The target is a bacterial regulatory protein of the ArsR family, from Pseudomonadota.

Target sequence: MISAYRSDIPPEWLHLSHVFAALGDEERQRILLLFEPGAPLNASDIARASTLSRTTVSHHLKLLCDAGILERSRHGREIHFRLCAAALIGHLKSVIDYLEDHR

Starting minibinder: DDDVDPDEPVDAAVARLLRNTRRNGLDYLIGPLRRVLRRLERLLAAGRSVRPALKGLHIFSRAFPVVQREIEASQ

Backbone model:
């Protein structure tokens, strides 16, 4: 039993929890493993590298973008995705700061 | 520091993290969270893949909902 809880769950915790929910799927983890620095991918690239349908890939990409783990950009008529950690870093900092402030 | 053991199964790491958090309280999470944060920052600053950080993030993705549910149950 966790015995040192504070009185309520802070918003910072819930924001980080949302990101972790997006990261908690094995298929999304495999998708993230495809990304390399400076090498954005489109949905067709990801579908070719996986066993997933294009529709399933697009769904996963939307969830990862909504959580701020991927950033989408438009290049002509194509949508490209890249791994972005800025939001995750911000959420991690916020939870750490909250825990330190309420020890 | 890099304290995620690449040879430890994720399920075992999750169980160990939860046991320590239950025993020591939420303050226990500060160290592990800060280590993941610092690893991400170092990799991005170096322009390197974040792949080495994904196992640690996966461990948290499994542990965090359990911790959250236990907090809610204690309210």
């Amino acid at each position: 039993m966790i015995s040192a809880y504070r009185s309520d769950i802070p918003p910072e915790w819930l924001h980080l929890s949302h990101v972790f929910a997006a990261l908690g799927d094995e298929e999304r983890q495999r998708i993230l493993l495809l990304f390399e620095p400076g090498a954005p991918l489109n949905a067709s690239d990801i579908a070719r590298a996986s066993t997933l349908s294009r529709t399933t890939v697009s769904h996963h990409l939307k969830l990862l973008c909504d959580a701020g783990i991927l950033e989408r950009s438009r290049h002509g008529r194509e949508i490209h995705f890249r791994l972005c950690a800025a939001a995750l870093i911000g959420h991690l900092k916020s939870v750490i700061d909250y825990l330190e402030d309420h020890r | 520091d890099d304290d995620v053991d690449p040879d430890e199964p994720v399920d075992a790491a999750v169980a160990r993290l939860l046991r320590n958090t239950r025993r020591n309280g939420l303050d226990y999470l500060i160290g592990p969270l800060r280590r993941v944060l610092r690893r991400l920052e170092r990799l991005l600053a170096a322009g390197r893949s974040v792949r080495p950080a994904l196992k640690g993030l996966h461990i948290f993705s499994r542990a965090f909902p359990v911790v959250q549910r236990e907090i809610e149950a204690s309210q």

Every structure and every effect on binding described here was computed, not measured in an experiment.

## Variant 1: R48Q + S49Q + Q68R

R48Q + S49Q + Q68R was predicted to bind more weakly than the starting design. In the binder's third helix, Q68 had rested against target W13 and hydrogen-bonded to target S17, whereas the longer arginine only grazed that area. In the preceding loop, position 49 lost its contact with target P37, and position 48 stayed peripheral. Either lost interaction could have mattered. The starting design remained the running best.

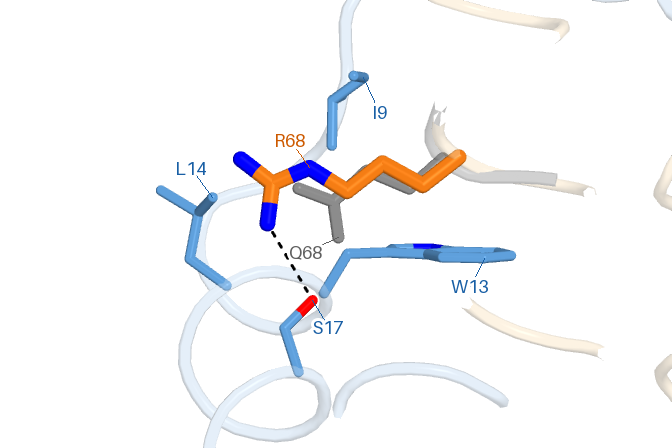
Q68R, with the old side chain in gray, the new one in orange, and target I9, W13, L14 and S17 in blue. Dashes in these pictures mark polar contacts in a single prediction; the text counts only contacts that most of the models share.

## Variant 2: L37H + L54A

L37H + L54A brought a predicted gain. In helix 2, histidine kept leucine's contacts with target I89, L92, K93 and I96, and its polar ring added a hydrogen bond to the I89 backbone. In helix 3, the smaller A54 still touched target L33 but no longer reached L32. The binder also shifted, bringing its L26 against target H102 and R103 and its D27 into a salt bridge with R103. Both mutations were carried forward.

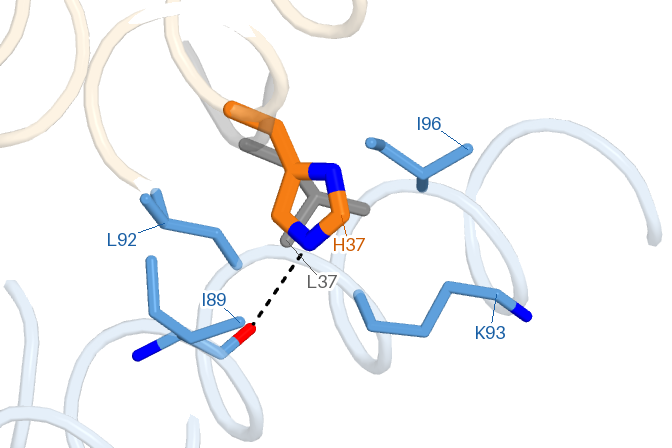
L37H beside target I89, L92, K93 and I96.

## Variant 3: E41R + P65F

E41R + P65F was predicted to destabilize the complex severely, and the binder could no longer be placed reliably. Its E41 had lain against target I89, and its P65 against target F20. One mutation reversed a charge on helix 2 and the other put a bulky ring on helix 3, so either might have disturbed the fit. Neither was kept.

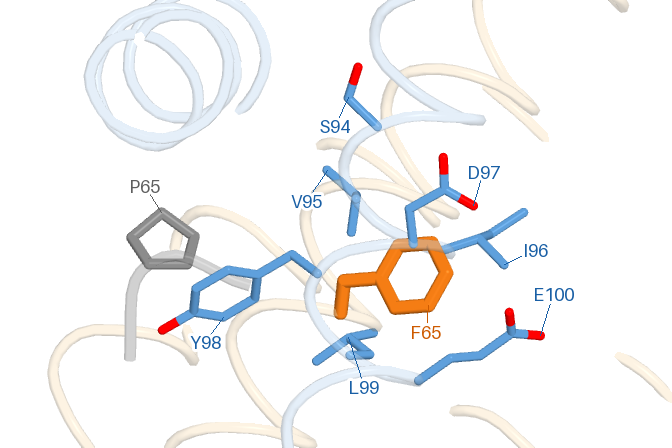
P65F overlaid on the earlier pose, with target residues S94 through E100.

## Variant 4: R62N

With R62N alone, the design was far less likely to bind, by the model. Arginine had reached from helix 3 to G24 in a target loop, while asparagine found no lasting partner. Binder P65 also lost target F20, and binder Q75 lost its hydrogen bond to target H102. Arginine's reach may have helped seat the whole helix, and R62 stayed.

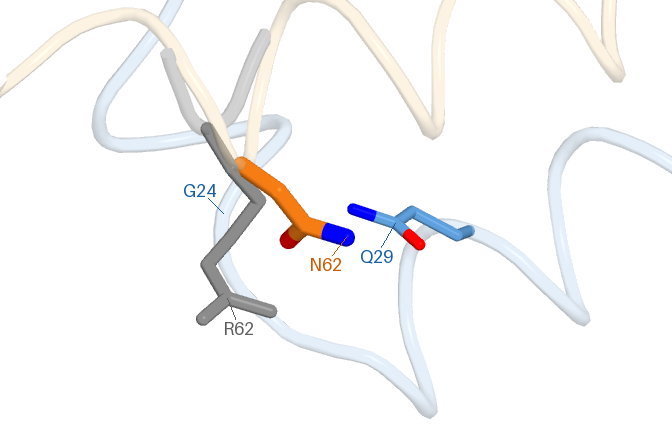
R62N near target G24 and Q29.

## Variant 5: H37L

The reversion H37L left predicted binding about unchanged. Leucine touched target I89, K93 and I96, giving up L92 and the backbone hydrogen bond at no evident cost. Because this variant differed from the start only by L54A, it suggested that the earlier gain owed more to that mutation than to histidine. The running best kept H37.

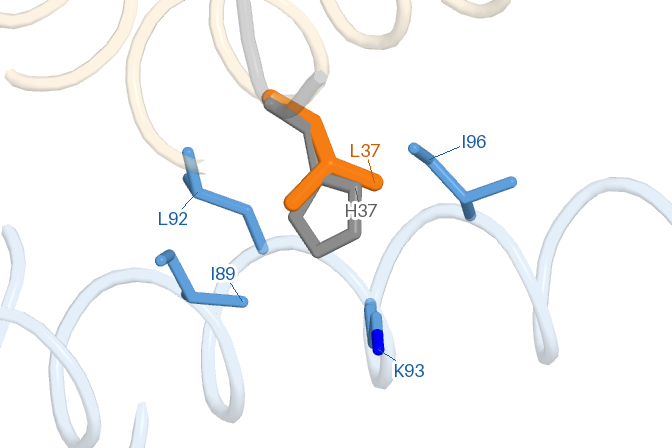
H37L beside target I89, L92, K93 and I96.

## Variant 6: L44I + R51L + I71S

A large predicted loss followed L44I + R51L + I71S, and the set was dropped. Binder L44 had touched target A85 and I89, R51 had hydrogen-bonded to the backbone of target L33, and I71 had met target Y98 and H102. Leucine's side chain cannot make that bond, and serine offers aromatic rings little nonpolar surface. With no dependable structure for the variant, these explanations remained possibilities.

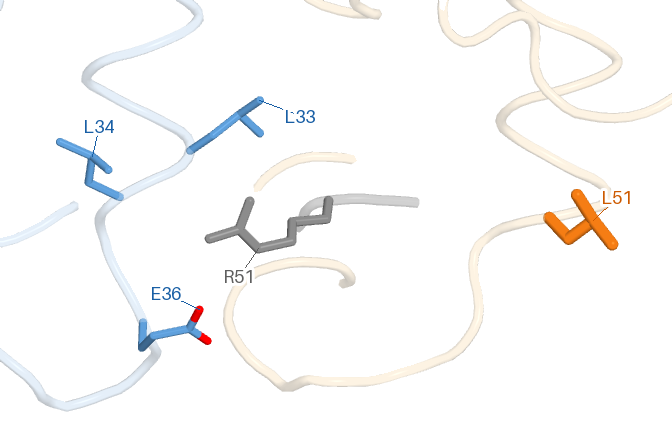
R51L overlaid on the earlier pose, with target L33, L34 and E36.

## Variant 7: R48I + L57I + F60R

R48I + L57I + F60R was predicted to bind much more weakly, with no clear docking arrangement. Binder L57 had nestled against target L88 and L92, while R48 and F60 had only brushed target P37 and F20, respectively. Branching close to the backbone at 57, or a charge beside the hydrophobic surface at 60, could have hurt, as could losing R48. The running best was unchanged.

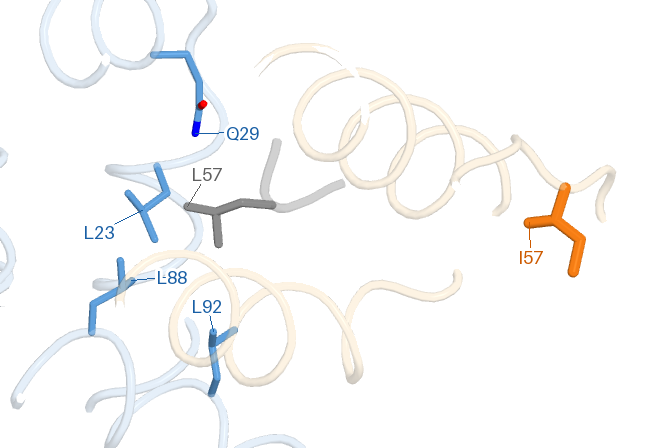
L57I overlaid on the earlier pose, with target L23, Q29, L88 and L92.

## Variant 8: R48A

R48A produced a large predicted loss on its own. The binder's loop arginine had only skimmed target P37, and alanine made no lasting contact. The binder shifted, and its distant F64 lost target L99. So faint a local contact does not explain so large an effect, although R48 may have influenced the loop's shape. Arginine was retained.

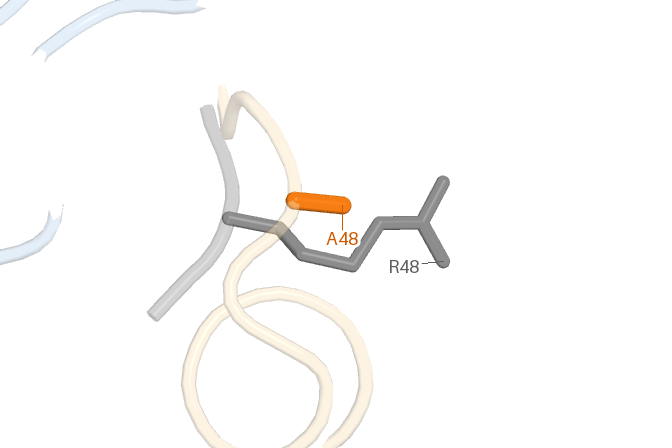
R48A, with the old binder overlaid on the new pose and no target residue close enough to draw.

## Variant 9: L26V + S61Q

L26V + S61Q was predicted to destabilize the complex greatly and was discarded. The shorter valine in helix 2 kept target L99 and R103 but lost H102. Glutamine in helix 3 touched target F20 and L23, as serine had, while nearby binder H58 lost target G24. Reduced reach at 26 or crowding at 61 might have contributed, though the contact changes were modest for such a loss.

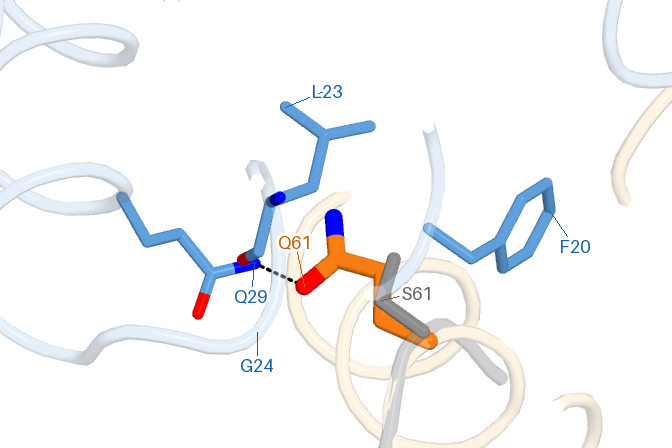
S61Q among target F20, L23, G24 and Q29.

## Variant 10: R51N + F64L + Q68M

By the model, R51N + F64L + Q68M made binding far less likely, leaving the binder's placement uncertain. Binder F64 had sat among target L16, F20, V95, Y98 and L99, a hydrophobic cluster that leucine might fill less completely. The mutations also replaced the arginine bonded to target L33's backbone and the glutamine against target Y98, so the cause could not be isolated. None was adopted.

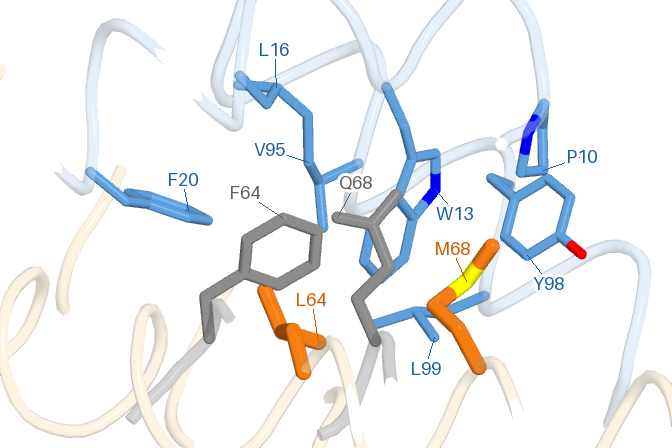
F64L + Q68M with target P10, W13, L16, F20, V95, Y98 and L99.

## Variant 11: L33I + L44N + F64H

Much weaker binding was predicted for L33I + L44N + F64H, which yielded no trustworthy arrangement and was set aside. Binder L33 had contacted target V95 and I96, and isoleucine changed its shape. The other mutations put polar groups where binder L44 had met target A85 and I89 and where F64 had filled its cluster. Burying such groups without hydrogen-bond partners is costly, which may have contributed.

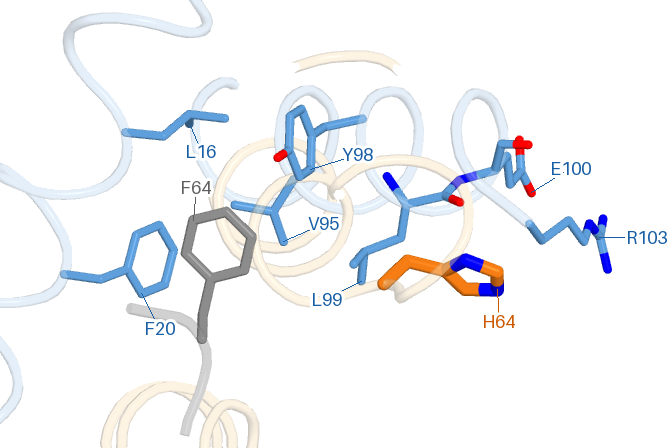
F64H overlaid on the earlier pose, with target residues including L16, F20, V95, Y98 and L99.

## Variant 12: V67P

V67P gave a steep predicted loss, and no reliable complex emerged. Valine had made only glancing contact with target L99, so the likelier cause lay within the binder. Proline lacks the backbone hydrogen needed for helical bonding, and a second one so near binder P65 could have distorted helix 3. Valine stayed.

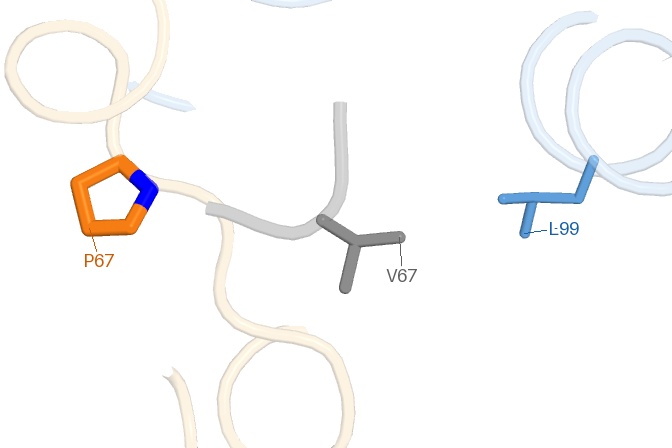
V67P overlaid on the earlier pose, with target L99.

## Variant 13: L33A

L33A was predicted to stabilize the complex. Alanine in helix 2 kept target I96 and gave up V95. Meanwhile, binder V36 gained target L92, and binder F60 settled against target F20 and L92. Removing bulk apparently let neighboring side chains fit more closely, outweighing the loss of binder H37's hydrogen bond and of L44's contact with target A85. This became the running best.

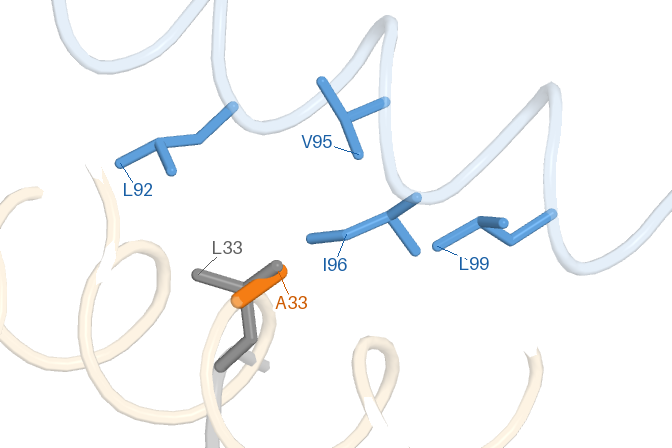
L33A beside target L92, V95, I96 and L99.

## Variant 14: L44Y + A54L + Q68H

L44Y + A54L + Q68H was predicted to bind more tightly, and all three mutations were carried forward. Tyrosine's broad ring kept target A86 and I89 and added A85. The restored L54 reached target L32 as well as L33. Histidine at 68 lay against target S17 and Y98, replacing glutamine's L14 contact and S17 hydrogen bond. Binder L40 also gained target L92.

Broader packing plausibly helped, but no single mutation could take the credit. Any advantage of A54 may have depended on context or been outweighed here.

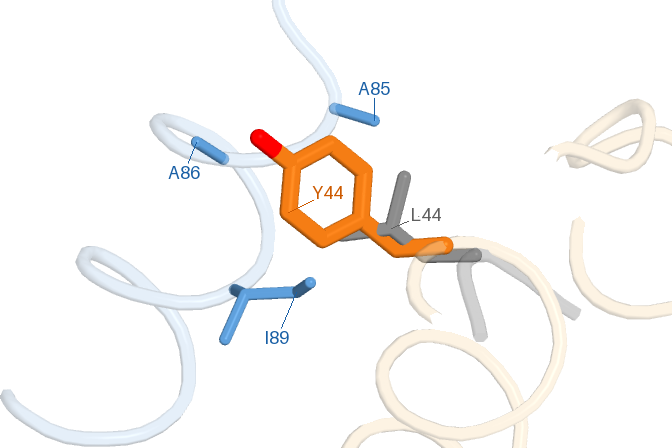
L44Y beside target A85, A86 and I89.

## Variant 15: S49M + L57V

S49M + L57V was far less likely to bind, by the model, and was not kept. Binder S49 had hovered at the edge of target F35, E36 and P37, while L57 had spanned target L23, L88 and L92. Valine is shorter and less suited to helices, and methionine added bulk to the loop. Either could have mattered, but the variant's position was too uncertain to show how.

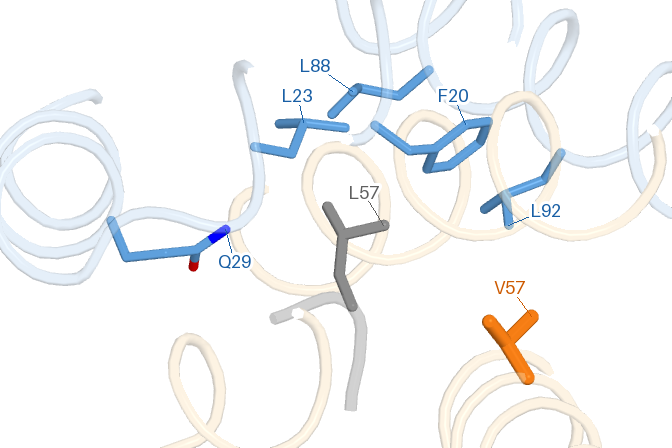
L57V overlaid on the earlier pose, with target F20, L23, Q29, L88 and L92.

## Variant 16: R62F

R62F was predicted to destabilize the complex sharply, although phenylalanine still touched target G24. Binder L26, L29 and F60 lost target H102, L99 and V95, respectively, while H68 gained target I9. Contact with G24 was evidently not enough. Both replacements at 62 removed a positive charge near target D25 and E26, so electrostatic attraction may have mattered, though no salt bridge was seen. R62 remained.

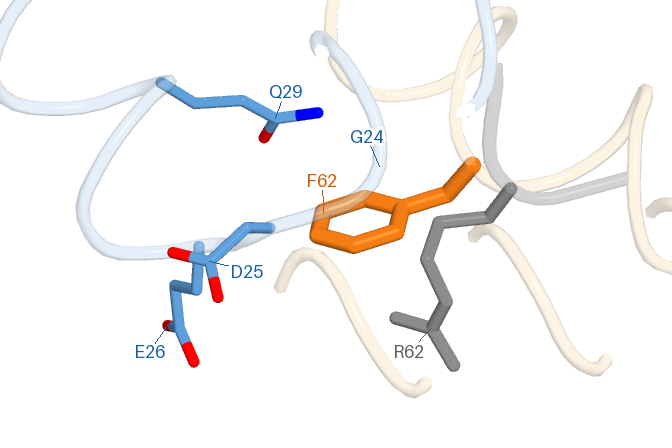
R62F near target G24, D25, E26 and Q29.

## Variant 17: R34M + R48Y + Q75L

R34M + R48Y + Q75L led to a large predicted loss and no well-defined complex. Binder R34 had formed a salt bridge with target E100, and the terminal Q75 had hydrogen-bonded to target H102. Nonpolar side chains could reproduce neither interaction. The set also replaced R48, near target P37, which had already proved sensitive, so the cause stayed ambiguous. The running best stood.

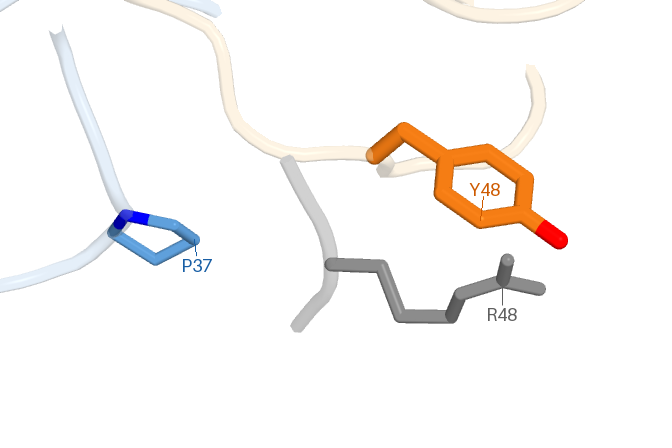
R48Y overlaid on the earlier pose, with target P37.

## Variant 18: L26H + L57P

L26H + L57P was predicted to bind far more weakly and could not be positioned with confidence. Binder L26 had lain against target L99, H102 and R103, where histidine offered a different shape and more polarity. Proline removed the leucine facing target L23, L88 and L92 and may also have bent helix 3. Neither mutation was kept.

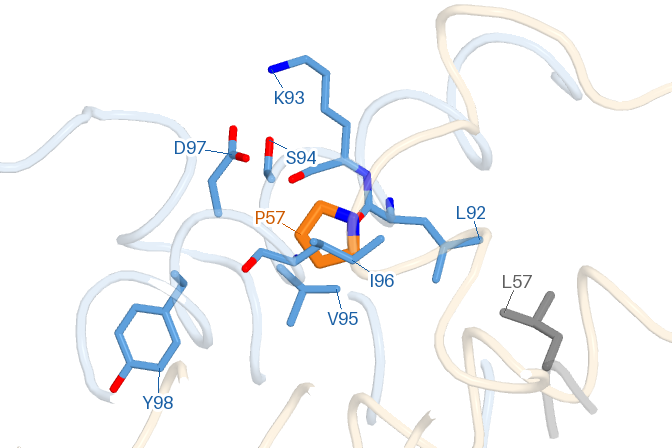
L57P overlaid on the earlier pose, with target residues L92 through Y98.

## The final design and what the target wants

Variant 14 was the best overall, predicted to bind much more tightly than the start. It carried L33A + L37H + L44Y + Q68H, with position 54 back at leucine.

Final sequence: DDDVDPDEPVDAAVARLLRNTRRNGLDYLIGPARRVHRRLERLYAAGRSVRPALKGLHIFSRAFPVVHREIEASQ

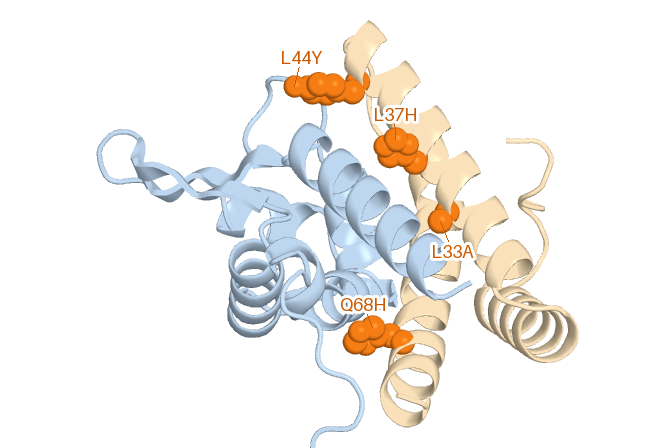
The final complex, with the target in pale blue, the binder in pale orange and side chains that differ from the start as orange spheres.

The predictions favor two binder helices covering a largely hydrophobic target surface. On helix 2, binder L26, L29 and I30 gather around target L99, while V36, H37, L40 and Y44 follow the target helix from I96 back to A85. A small alanine is favored over leucine at binder position 33, and histidine and leucine did about equally well at 37. On helix 3, binder L54 meets target L32 and L33, L57 spans target L23, L88 and L92, and the aromatic F60 and F64 share target F20, V95 and L99. Support for these helix 3 side chains, and for Y44 and H68, comes from contacts and combined mutations.

Around that core, the favored design has polar links from binder D27 to target R103, R34 to target E100, E72 to target Y98 and Q75 to target H102. Single mutations argue for keeping the binder's arginines at 48 and 62, despite their sparse contacts, and against proline at 67. More tentatively, the predictions favor avoiding beta-branched residues or proline at binder position 57, a charge at 60, and smaller or more polar side chains at 64.